# A minibinder against an AbiEi-domain regulator from Klugiella

The target was a transcriptional regulator from Klugiella sp. YN-L-19 with the AbiEi antitoxin domain of a type IV toxin-antitoxin system.

Target sequence, possibly a single domain of the protein: MPLAELSAMSLDGELYPLAEAYASIAEPDTPALRALALHGILGNERIIADRWSAAWVWGALPRPPRVHTFCTRSEARVQHELRLDVAIREVVIDDGEIVPFGRARATSPLRTVLDLARSQEAYSESHYRGVLARLMHEAGLGLEACLAALDSRPLPFTRLARERLRRAQPAVTR

Its site centred on a largely hydrophobic helical stretch containing Leu33, Leu36, Ala37, Gly40 and Ile41, bordered by Trp56, Pro64, His68 and Asp85.

Starting minibinder, 66 residues: MSKYKKILLEAYMVIKRGEIPSEAEVKDALKDFDESKVKLRGENDDFVAFSYGDYIFVVPKKVIEQ

Co-folded model of the target and the binder:
Amino acid sequence: MPLAELSAMSLDGELYPLAEAYASIAEPDTPALRALALHGILGNERIIADRWSAAWVWGALPRPPRVHTFCTRSEARVQHELRLDVAIREVVIDDGEIVPFGRARATSPLRTVLDLARSQEAYSESHYRGVLARLMHEAGLGLEACLAALDSRPLPFTRLARERLRRAQPAVTR
Amino acid sequence: MSKYKKILLEAYMVIKRGEIPSEAEVKDALKDFDESKVKLRGENDDFVAFSYGDYIFVVPKKVIEQ
Repeated sequence: MPLAELSAMSLDGELYPLAEAYASIAEPDTPALRALALHGILGNERIIADRWSAAWVWGALPRPPRVHTFCTRSEARVQHELRLDVAIREVVIDDGEIVPFGRARATSPLRTVLDLARSQEAYSESHYRGVLARLMHEAGLGLEACLAALDSRPLPFTRLARERLRRAQPAVTR
Repeated sequence: MSKYKKILLEAYMVIKRGEIPSEAEVKDALKDFDESKVKLRGENDDFVAFSYGDYIFVVPKKVIEQ
């Protein structure tokens, strides 16, 4: 039973109504599995999935983004091998903001929330709210922890990020 | 029939740079299978990632190790 079901679902993405089918198989569709899939794109452990790709890793998106997003501390070495469907940026990032999955790396849920909350990409505010709310929920991150982390250092677009984070909190909390 | 083709058909997850391909697309991509295009990309405790062209296949280790 489970073997046949898994085989059918793994071989036909269309049997997965809306990309959530991998989540309904649960055990195989974990952050570790998603991070490993993204790692397979470049195969370089100095490359860290971030922003929208990390949001997918942590379960905030139903499908991997069309452009795979990564960051690194040493971008120059990686850019010689890059493809147009991959976006890599050099960032300042602490080890505590990186989660390893074997050789694969992703930004922590908290860092991912902060990166997306400050994002200038042309998505609707409803889209930002949905992704941030899902990400905070999946990671068990409260609004106050996110705001405290946001305010821990001077970053651009913190007023926008604060507004987005407040909107992403469930209405029950106000 | 190549052992690697059978292994890739047992993948729990397949991505094609920004998409989750349909089963039909995956079957078509493996139709004229060329084992030399299979590359090991990484692993964790339970799974291995392979690339084949533009596709990433994540496969349980138990399928590989028998």

The binder laid its strands against this stretch through Met13, Ile15, Arg41, Phe47, Ala49, Ile56 and Val58. Each trial applied swaps to the reference, the best binder so far, and they were carried forward only if the variant became the new reference. All structures and binding effects were predicted by computation, and none was measured experimentally.

## The sheet and its flanks

Trial 1 paired I15L with R41N and was predicted to impair binding severely. In the reference, binder Ile15 rested on target Ala37, while binder Arg41 hydrogen-bonded to the target backbone at Gly40 and Ile41. The variant had no reliable pose. Asparagine may have been too short to reach that backbone, although the altered branching at position 15 could also have mattered.

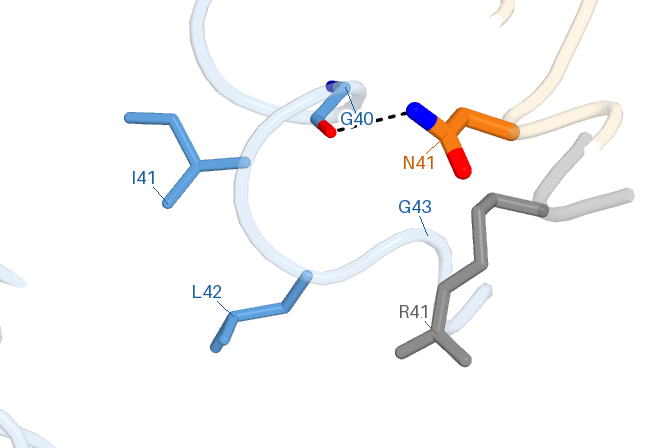
R41N beside target Gly40 to Gly43, with the old side chain gray, the new one orange and target residues blue. Each close-up shows one of several predicted models, with close polar atoms joined by dashes; some don't hold up in repeat predictions, and the text doesn't count them.

Trial 2, with R17A, E23L and N44L, was predicted to improve binding and became the reference. Binder position 17 gave up its salt bridge to target Asp85. Leu23 reached target Ala19 and Tyr22, where glutamate had lacked a steady partner, and Leu44 settled against target Ala32, Leu36 and Phe101, a patch asparagine had only grazed. The pose shifted, bringing binder Val14 and Pro21 to target Tyr22. Added hydrophobic packing plausibly outweighed the lost charge pair, but no swap was tested alone.

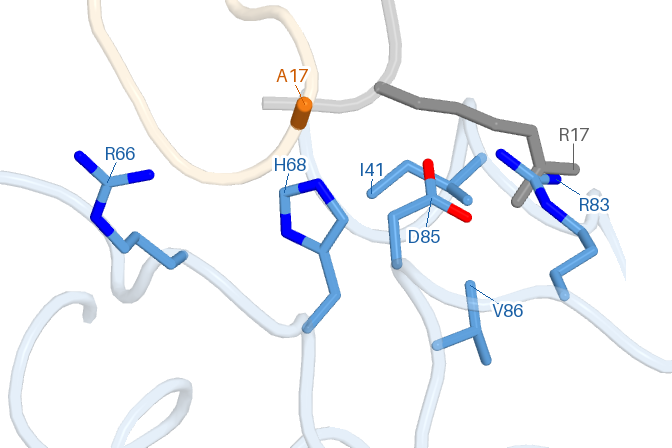
R17A with target Arg66, His68, Arg83 and Asp85.

Trial 3 combined L8N, L9V and P21R, and the modelled interaction got much weaker. Binder Leu9 had packed against target Leu18, which binder Leu8 only brushed, and the Pro21 backbone had hydrogen-bonded to target Tyr22. No dependable pose emerged. Losing hydrophobic surface from the first helix, or proline's stiffness from the loop, could have contributed.

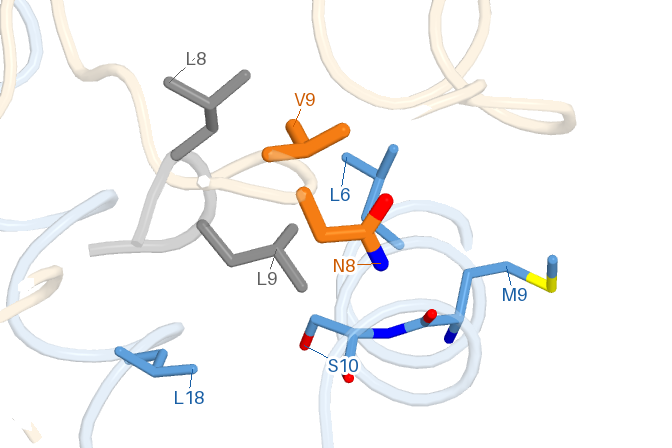
L9V and L8N near target Leu6, Met9, Ser10 and Leu18.

With V14L and A17R, trial 4 was far less likely to bind, by the model. Binder Val14 had leaned on target Tyr22, and Ala17 had skimmed target Arg66, His68 and Asp85. The variant's placement was too uncertain to show whether the salt bridge returned. Since the starting design had accommodated Arg17, the trouble may have been the larger Leu14 or arginine's fit in the shifted pose.

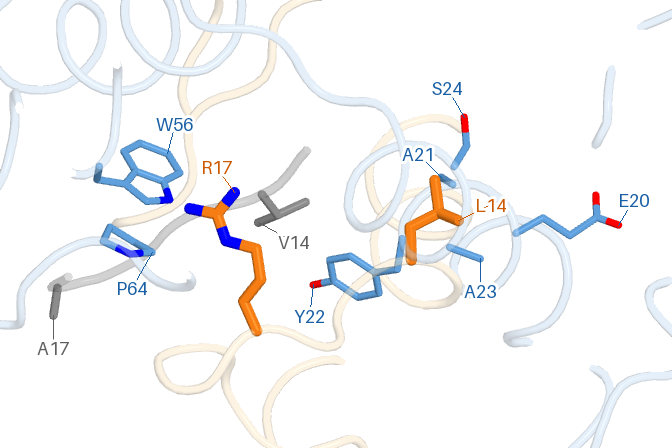
A17R and V14L laid onto the reference pose, with target Tyr22, Trp56 and Pro64.

The L8M, L23I and R41H variant of trial 5 underperformed badly in silico. It altered binder Leu23, which had packed against target Ala19 and Tyr22, and shortened the side chain bonded to the target backbone at Gly40 and Ile41. Those seemed likelier causes than the lightly engaged position 8, but no trustworthy complex was available to check.

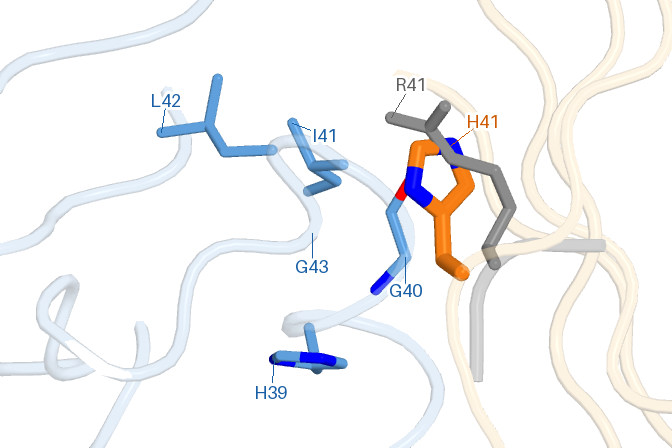
R41H beside target His39 to Gly43.

## The rim and the first strand

In trial 6, E19L and E43K were expected to reduce affinity sharply. Binder Glu19 had made only glancing contact with target Pro64, as had Glu43 with target Leu36, yet the variant could not be placed reliably. These contacts did not explain the result; the shift toward positive charge was one possible cause.

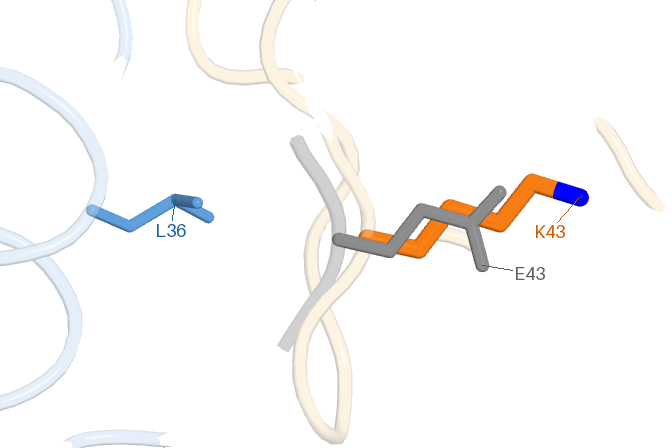
E43K laid onto the reference pose beside target Leu36.

Trial 7 introduced A11D, P21R and Q66E, which greatly weakened the modelled interaction. Binder Ala11 had lain lightly against target Ala21 and Tyr22, the Pro21 backbone had bonded to that tyrosine, and binder Gln66 had no lasting contact. The new pose was unresolved. A charge at position 11 may have been costly to shield from water, though P21R, shared with trial 3, was also suspect.

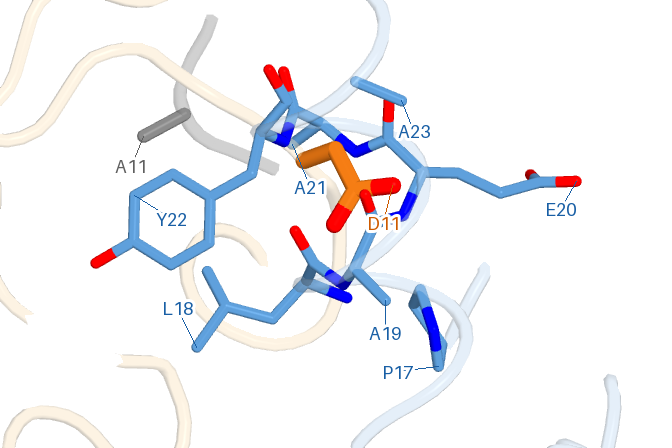
A11D laid onto the reference pose near target Pro17 to Ala23.

Trial 8 carried E10Q and M13Y and underperformed in silico. Binder Met13 had nestled among target Asp29, Leu33, Arg34 and Trp56, whereas tyrosine rested on target Ala37 instead. Gln10 lost glutamate's faint contact with target Ala21. The binder moved, and its Val14 and Pro21 let go of target Tyr22. A rigid ring probably fitted less well where flexible methionine had sat.

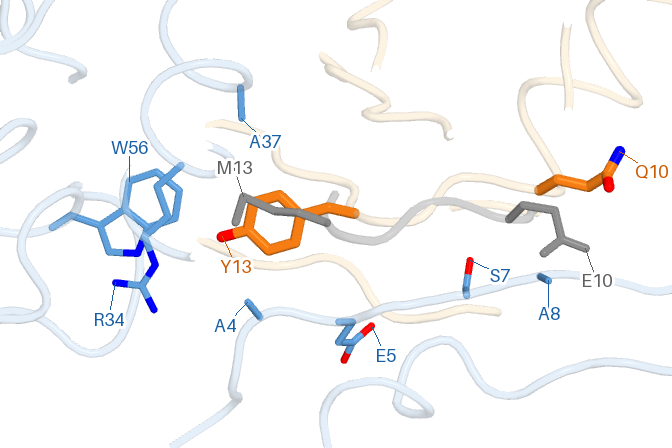
M13Y and E10Q with target Ala4, Arg34, Ala37 and Trp56.

Y12K, M13A and V58I, in trial 9, were predicted to impair binding. Binder position 12 left target Ile25 for Leu33, Ala13 met target Glu27 and Pro28 in place of methionine's partners, and Ile58 reached target Leu36 as well as Ala37. In the shifted pose, binder Lys12 and Val14 formed backbone hydrogen bonds with target Ala26, but contacts with target Tyr22 and Leu18 were lost. The new arrangement apparently did not repay the packing given up.

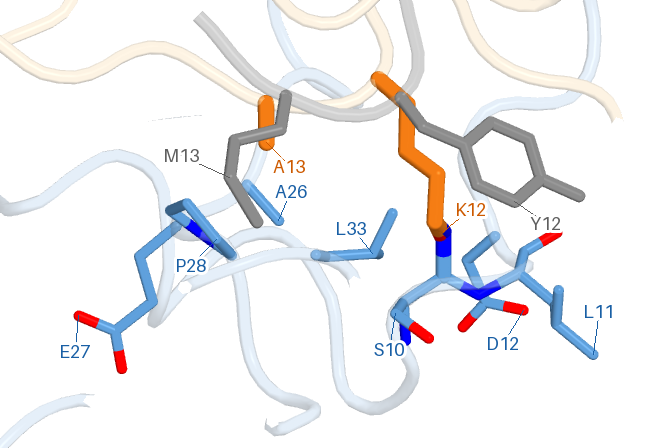
M13A and Y12K near target Ala26, Glu27, Pro28 and Leu33.

## The patch around target Leu33 and Leu36

Trial 10 tested L8E, V14I and L44P, and the model judged it much less likely to bind. Binder Leu44 had covered target Ala32, Leu36 and Phe101, with Val14 against target Tyr22 and Leu8 just reaching target Leu18. No convincing pose remained. Proline lacks a backbone amide hydrogen and may have disrupted the second strand, although its effect was not isolated.

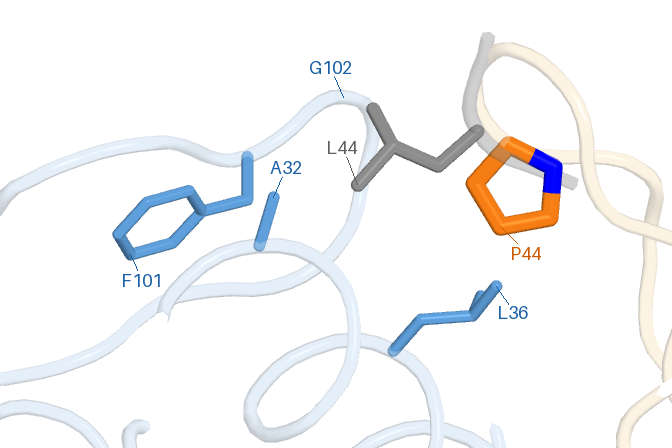
L44P laid onto the reference pose by target Ala32, Leu36, Phe101 and Gly102.

For trial 11, P21R and F47Q were expected to reduce affinity greatly. Binder Phe47 had lain against target Leu33, a nonpolar partner that glutamine would probably suit poorly, and Pro21 had supplied a backbone bond to target Tyr22. Like the earlier P21R variants, this one lacked a credible pose, but that swap always came with others.

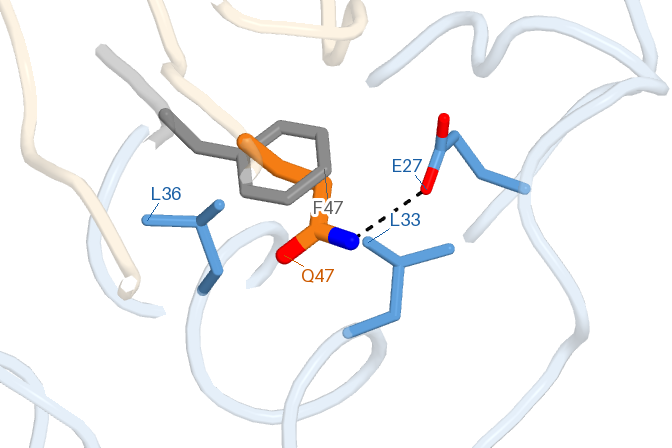
F47Q beside target Glu27, Leu33 and Leu36.

Trial 12 brought together R41G, L44V and A49F, and the modelled interaction became far weaker. Glycine removed the side chain bonded to target Gly40 and Ile41, valine shortened the reach toward target Phe101, and phenylalanine added bulk where binder Ala49 already met target Leu36. Any of these could have explained the absence of a settled pose.

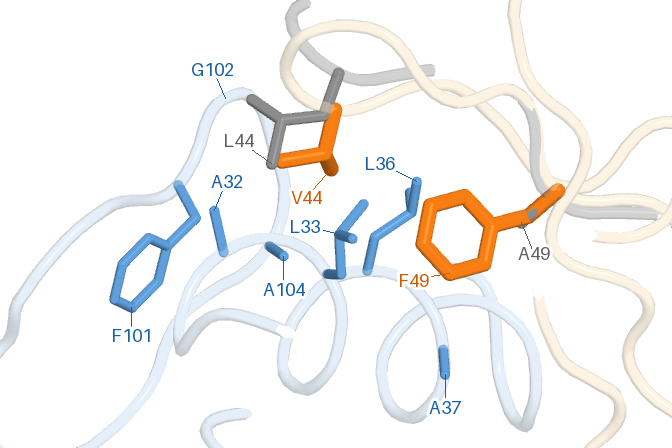
L44V and A49F laid onto the reference pose, with target Ala32, Leu36, Ala37 and Phe101.

## The binder's helices and the loop facing target Pro64

Trial 13 made the swaps E10Q and D19's introduction, E19D, and was expected to enhance affinity greatly, becoming the reference. Both side chains stayed peripheral: position 10 brushed target Leu3 instead of Ala21, and Asp19 brushed target Arg63 as well as Pro64. Elsewhere, binder Ile15 gained packing against target Pro64, and Ala17 closed onto target His68 with a backbone hydrogen bond, while binder Val14 and Pro21 released target Tyr22. The shorter acid may have helped seat the loop. E10Q had previously appeared only alongside M13Y, so neither swap could be credited alone.

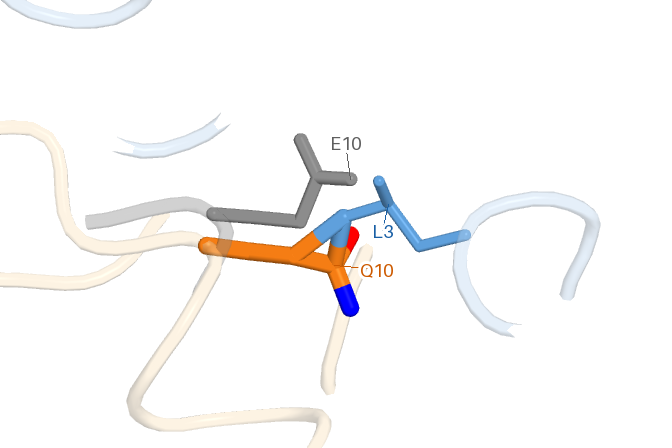
E10Q beside target Leu3.

Trial 14, comprising Q10L, K27S and F47L, underperformed by a wide margin in silico. Binder Gln10 and Lys27 had only grazed target Leu3 and Leu15, respectively, whereas Phe47 had packed against target Leu33. The variant's position was uncertain. Together with trial 11, this suggested that position 47 might need an aromatic ring's size or shape as well as hydrophobicity.

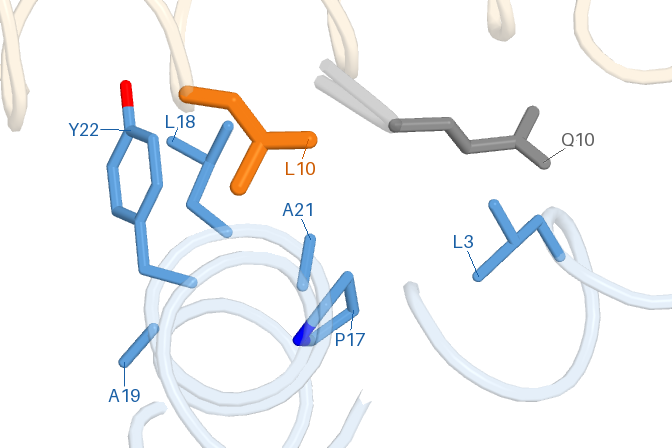
Q10L laid onto the reference pose near target Leu3, Leu18, Ala21 and Tyr22.

A17I and S51E made trial 15 far less likely to bind, by the model. Binder Ile17 rested on target Asp85, giving up alanine's hold on target His68, and Glu51 lost serine's slight contact with target Gly40. As the pose moved, binder Gly18 bonded to target His68 and Asp19 formed a salt bridge with target Arg63. However, binder Ile15 traded target Trp56 and Pro64 for Ile41, and Gly18 lost its backbone bond to that proline. The bulkier residue at 17 may have unseated the loop.

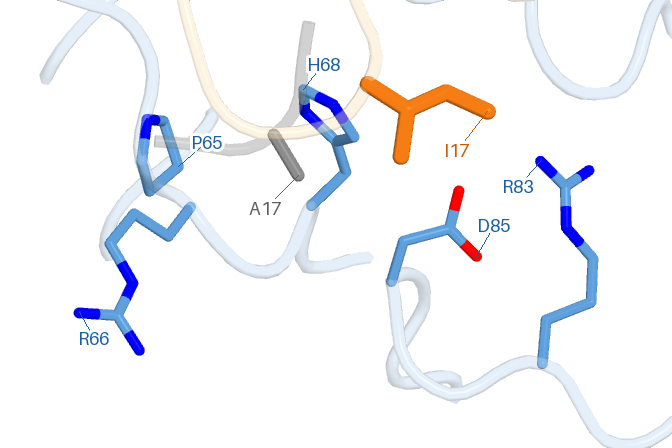
A17I with target Pro65, Arg66, His68 and Asp85.

In trial 16, I15V and I20M were predicted to impair binding strongly. Binder Val15 kept target Ala37 and Trp56 but no longer reached Pro64, while binder Met20 kept target Pro64 but lost Arg63. The pose shifted, breaking the loop's backbone bonds to target His68 and Pro64. The salt bridge from binder Asp19 to target Arg63 appeared again, and again seemed a poor substitute for a closely fitted loop.

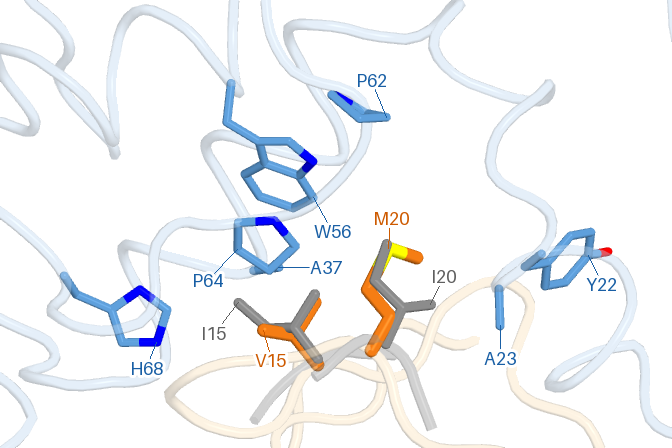
I15V and I20M among target Ala37, Trp56, Pro64 and His68.

## The chain ends and the edges of the site

Trial 17 applied M1I, L8F and Q66L, leaving a much weaker modelled interaction. None of these binder positions had steadily touched the target in the reference, so contacts did not explain why the pose became unreliable. An effect on the binder's own fold was possible.

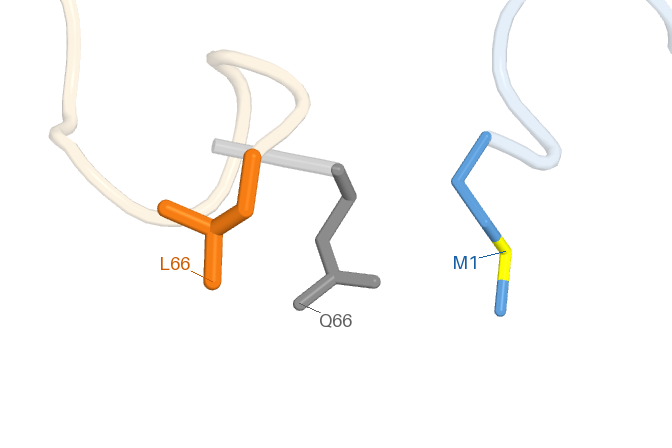
Q66L laid onto the reference pose with target Met1.

The swaps of trial 18, K16L, A17Y and D19E, were expected to reduce affinity steeply. Binder Ala17 had fitted against target His68, with Lys16 and Asp19 lightly touching the region around target Pro64. No clear binding mode was found. Tyrosine may have crowded the loop, and D19E reversed one of the swaps from trial 13.

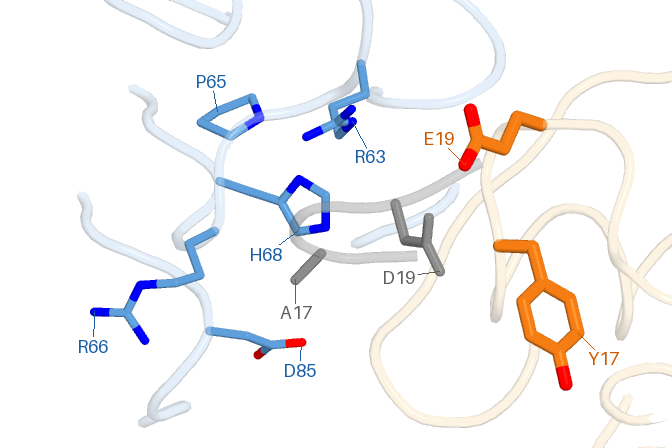
A17Y and D19E laid onto the reference pose near target Arg63, Pro65, His68 and Asp85.

Trial 19 joined Y12I to R41H and heavily underperformed in silico. Binder position 12 moved from target Ile25 to Leu33. His41 kept a hydrogen bond to the backbone of target Gly40 and gained contacts with target His39 and Gly43, but lost arginine's bonds to target Ile41 and Leu42. Binder Ile20 also slipped off target Arg63. Histidine probably could not match arginine's reach and spread of hydrogen-bond donors, though removing Tyr12 may have mattered too.

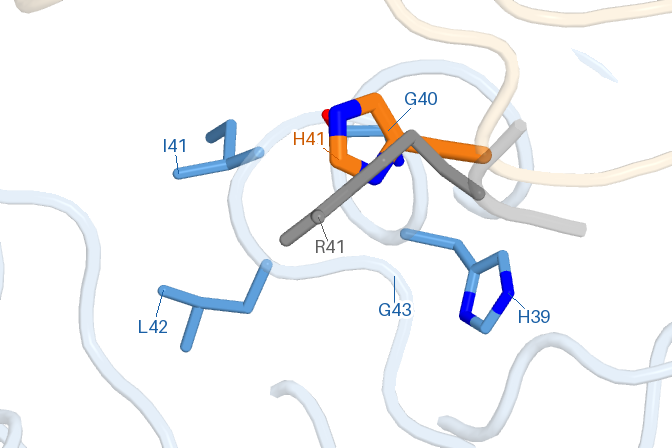
R41H with target His39, Gly40, Ile41, Leu42 and Gly43.

## The whole interface

The best design came from trial 13. It carried E10Q, R17A, E19D, E23L and N44L, and far outperformed the starting binder in silico, with a confidently predicted interface.

Final sequence: MSKYKKILLQAYMVIKAGDIPSLAEVKDALKDFDESKVKLRGELDDFVAFSYGDYIFVVPKKVIEQ

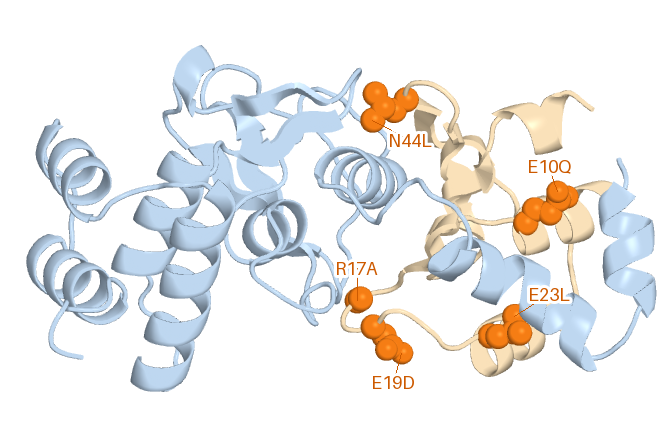
The final complex, with the target pale blue, the binder pale orange and side chains that differ from the start as orange spheres.

The predictions favored a hydrophobic sheet over the target's helical patch. Binder Met13 and Phe47 covered target Leu33, Leu44 and the small Ala49 covered target Leu36, and Ile56 and Val58 covered target Ala37, with binder Tyr12 on target Ile25 nearby. They also favored arginine at binder position 41, a long hydrogen-bond donor for the target backbone from Gly40 to Leu42.

Beside that patch, the preferred binder had isoleucines at 15 and 20 against target Pro64, and a compact loop between them. Its Ala17 met target His68, its Gly18 bonded to the target backbone at Pro64 and Pro65, and its short, acidic Asp19 sat at the rim.

The predictions disfavored variants with bulk at binder position 17, shorter residues at 41, proline in the second strand, or replacements for Met13, Ile15 or Phe47. Salt bridges appeared less valuable than close packing and backbone hydrogen bonds, and even peripheral swaps could be costly. Because every trial changed several residues, each single-position preference remained an inference.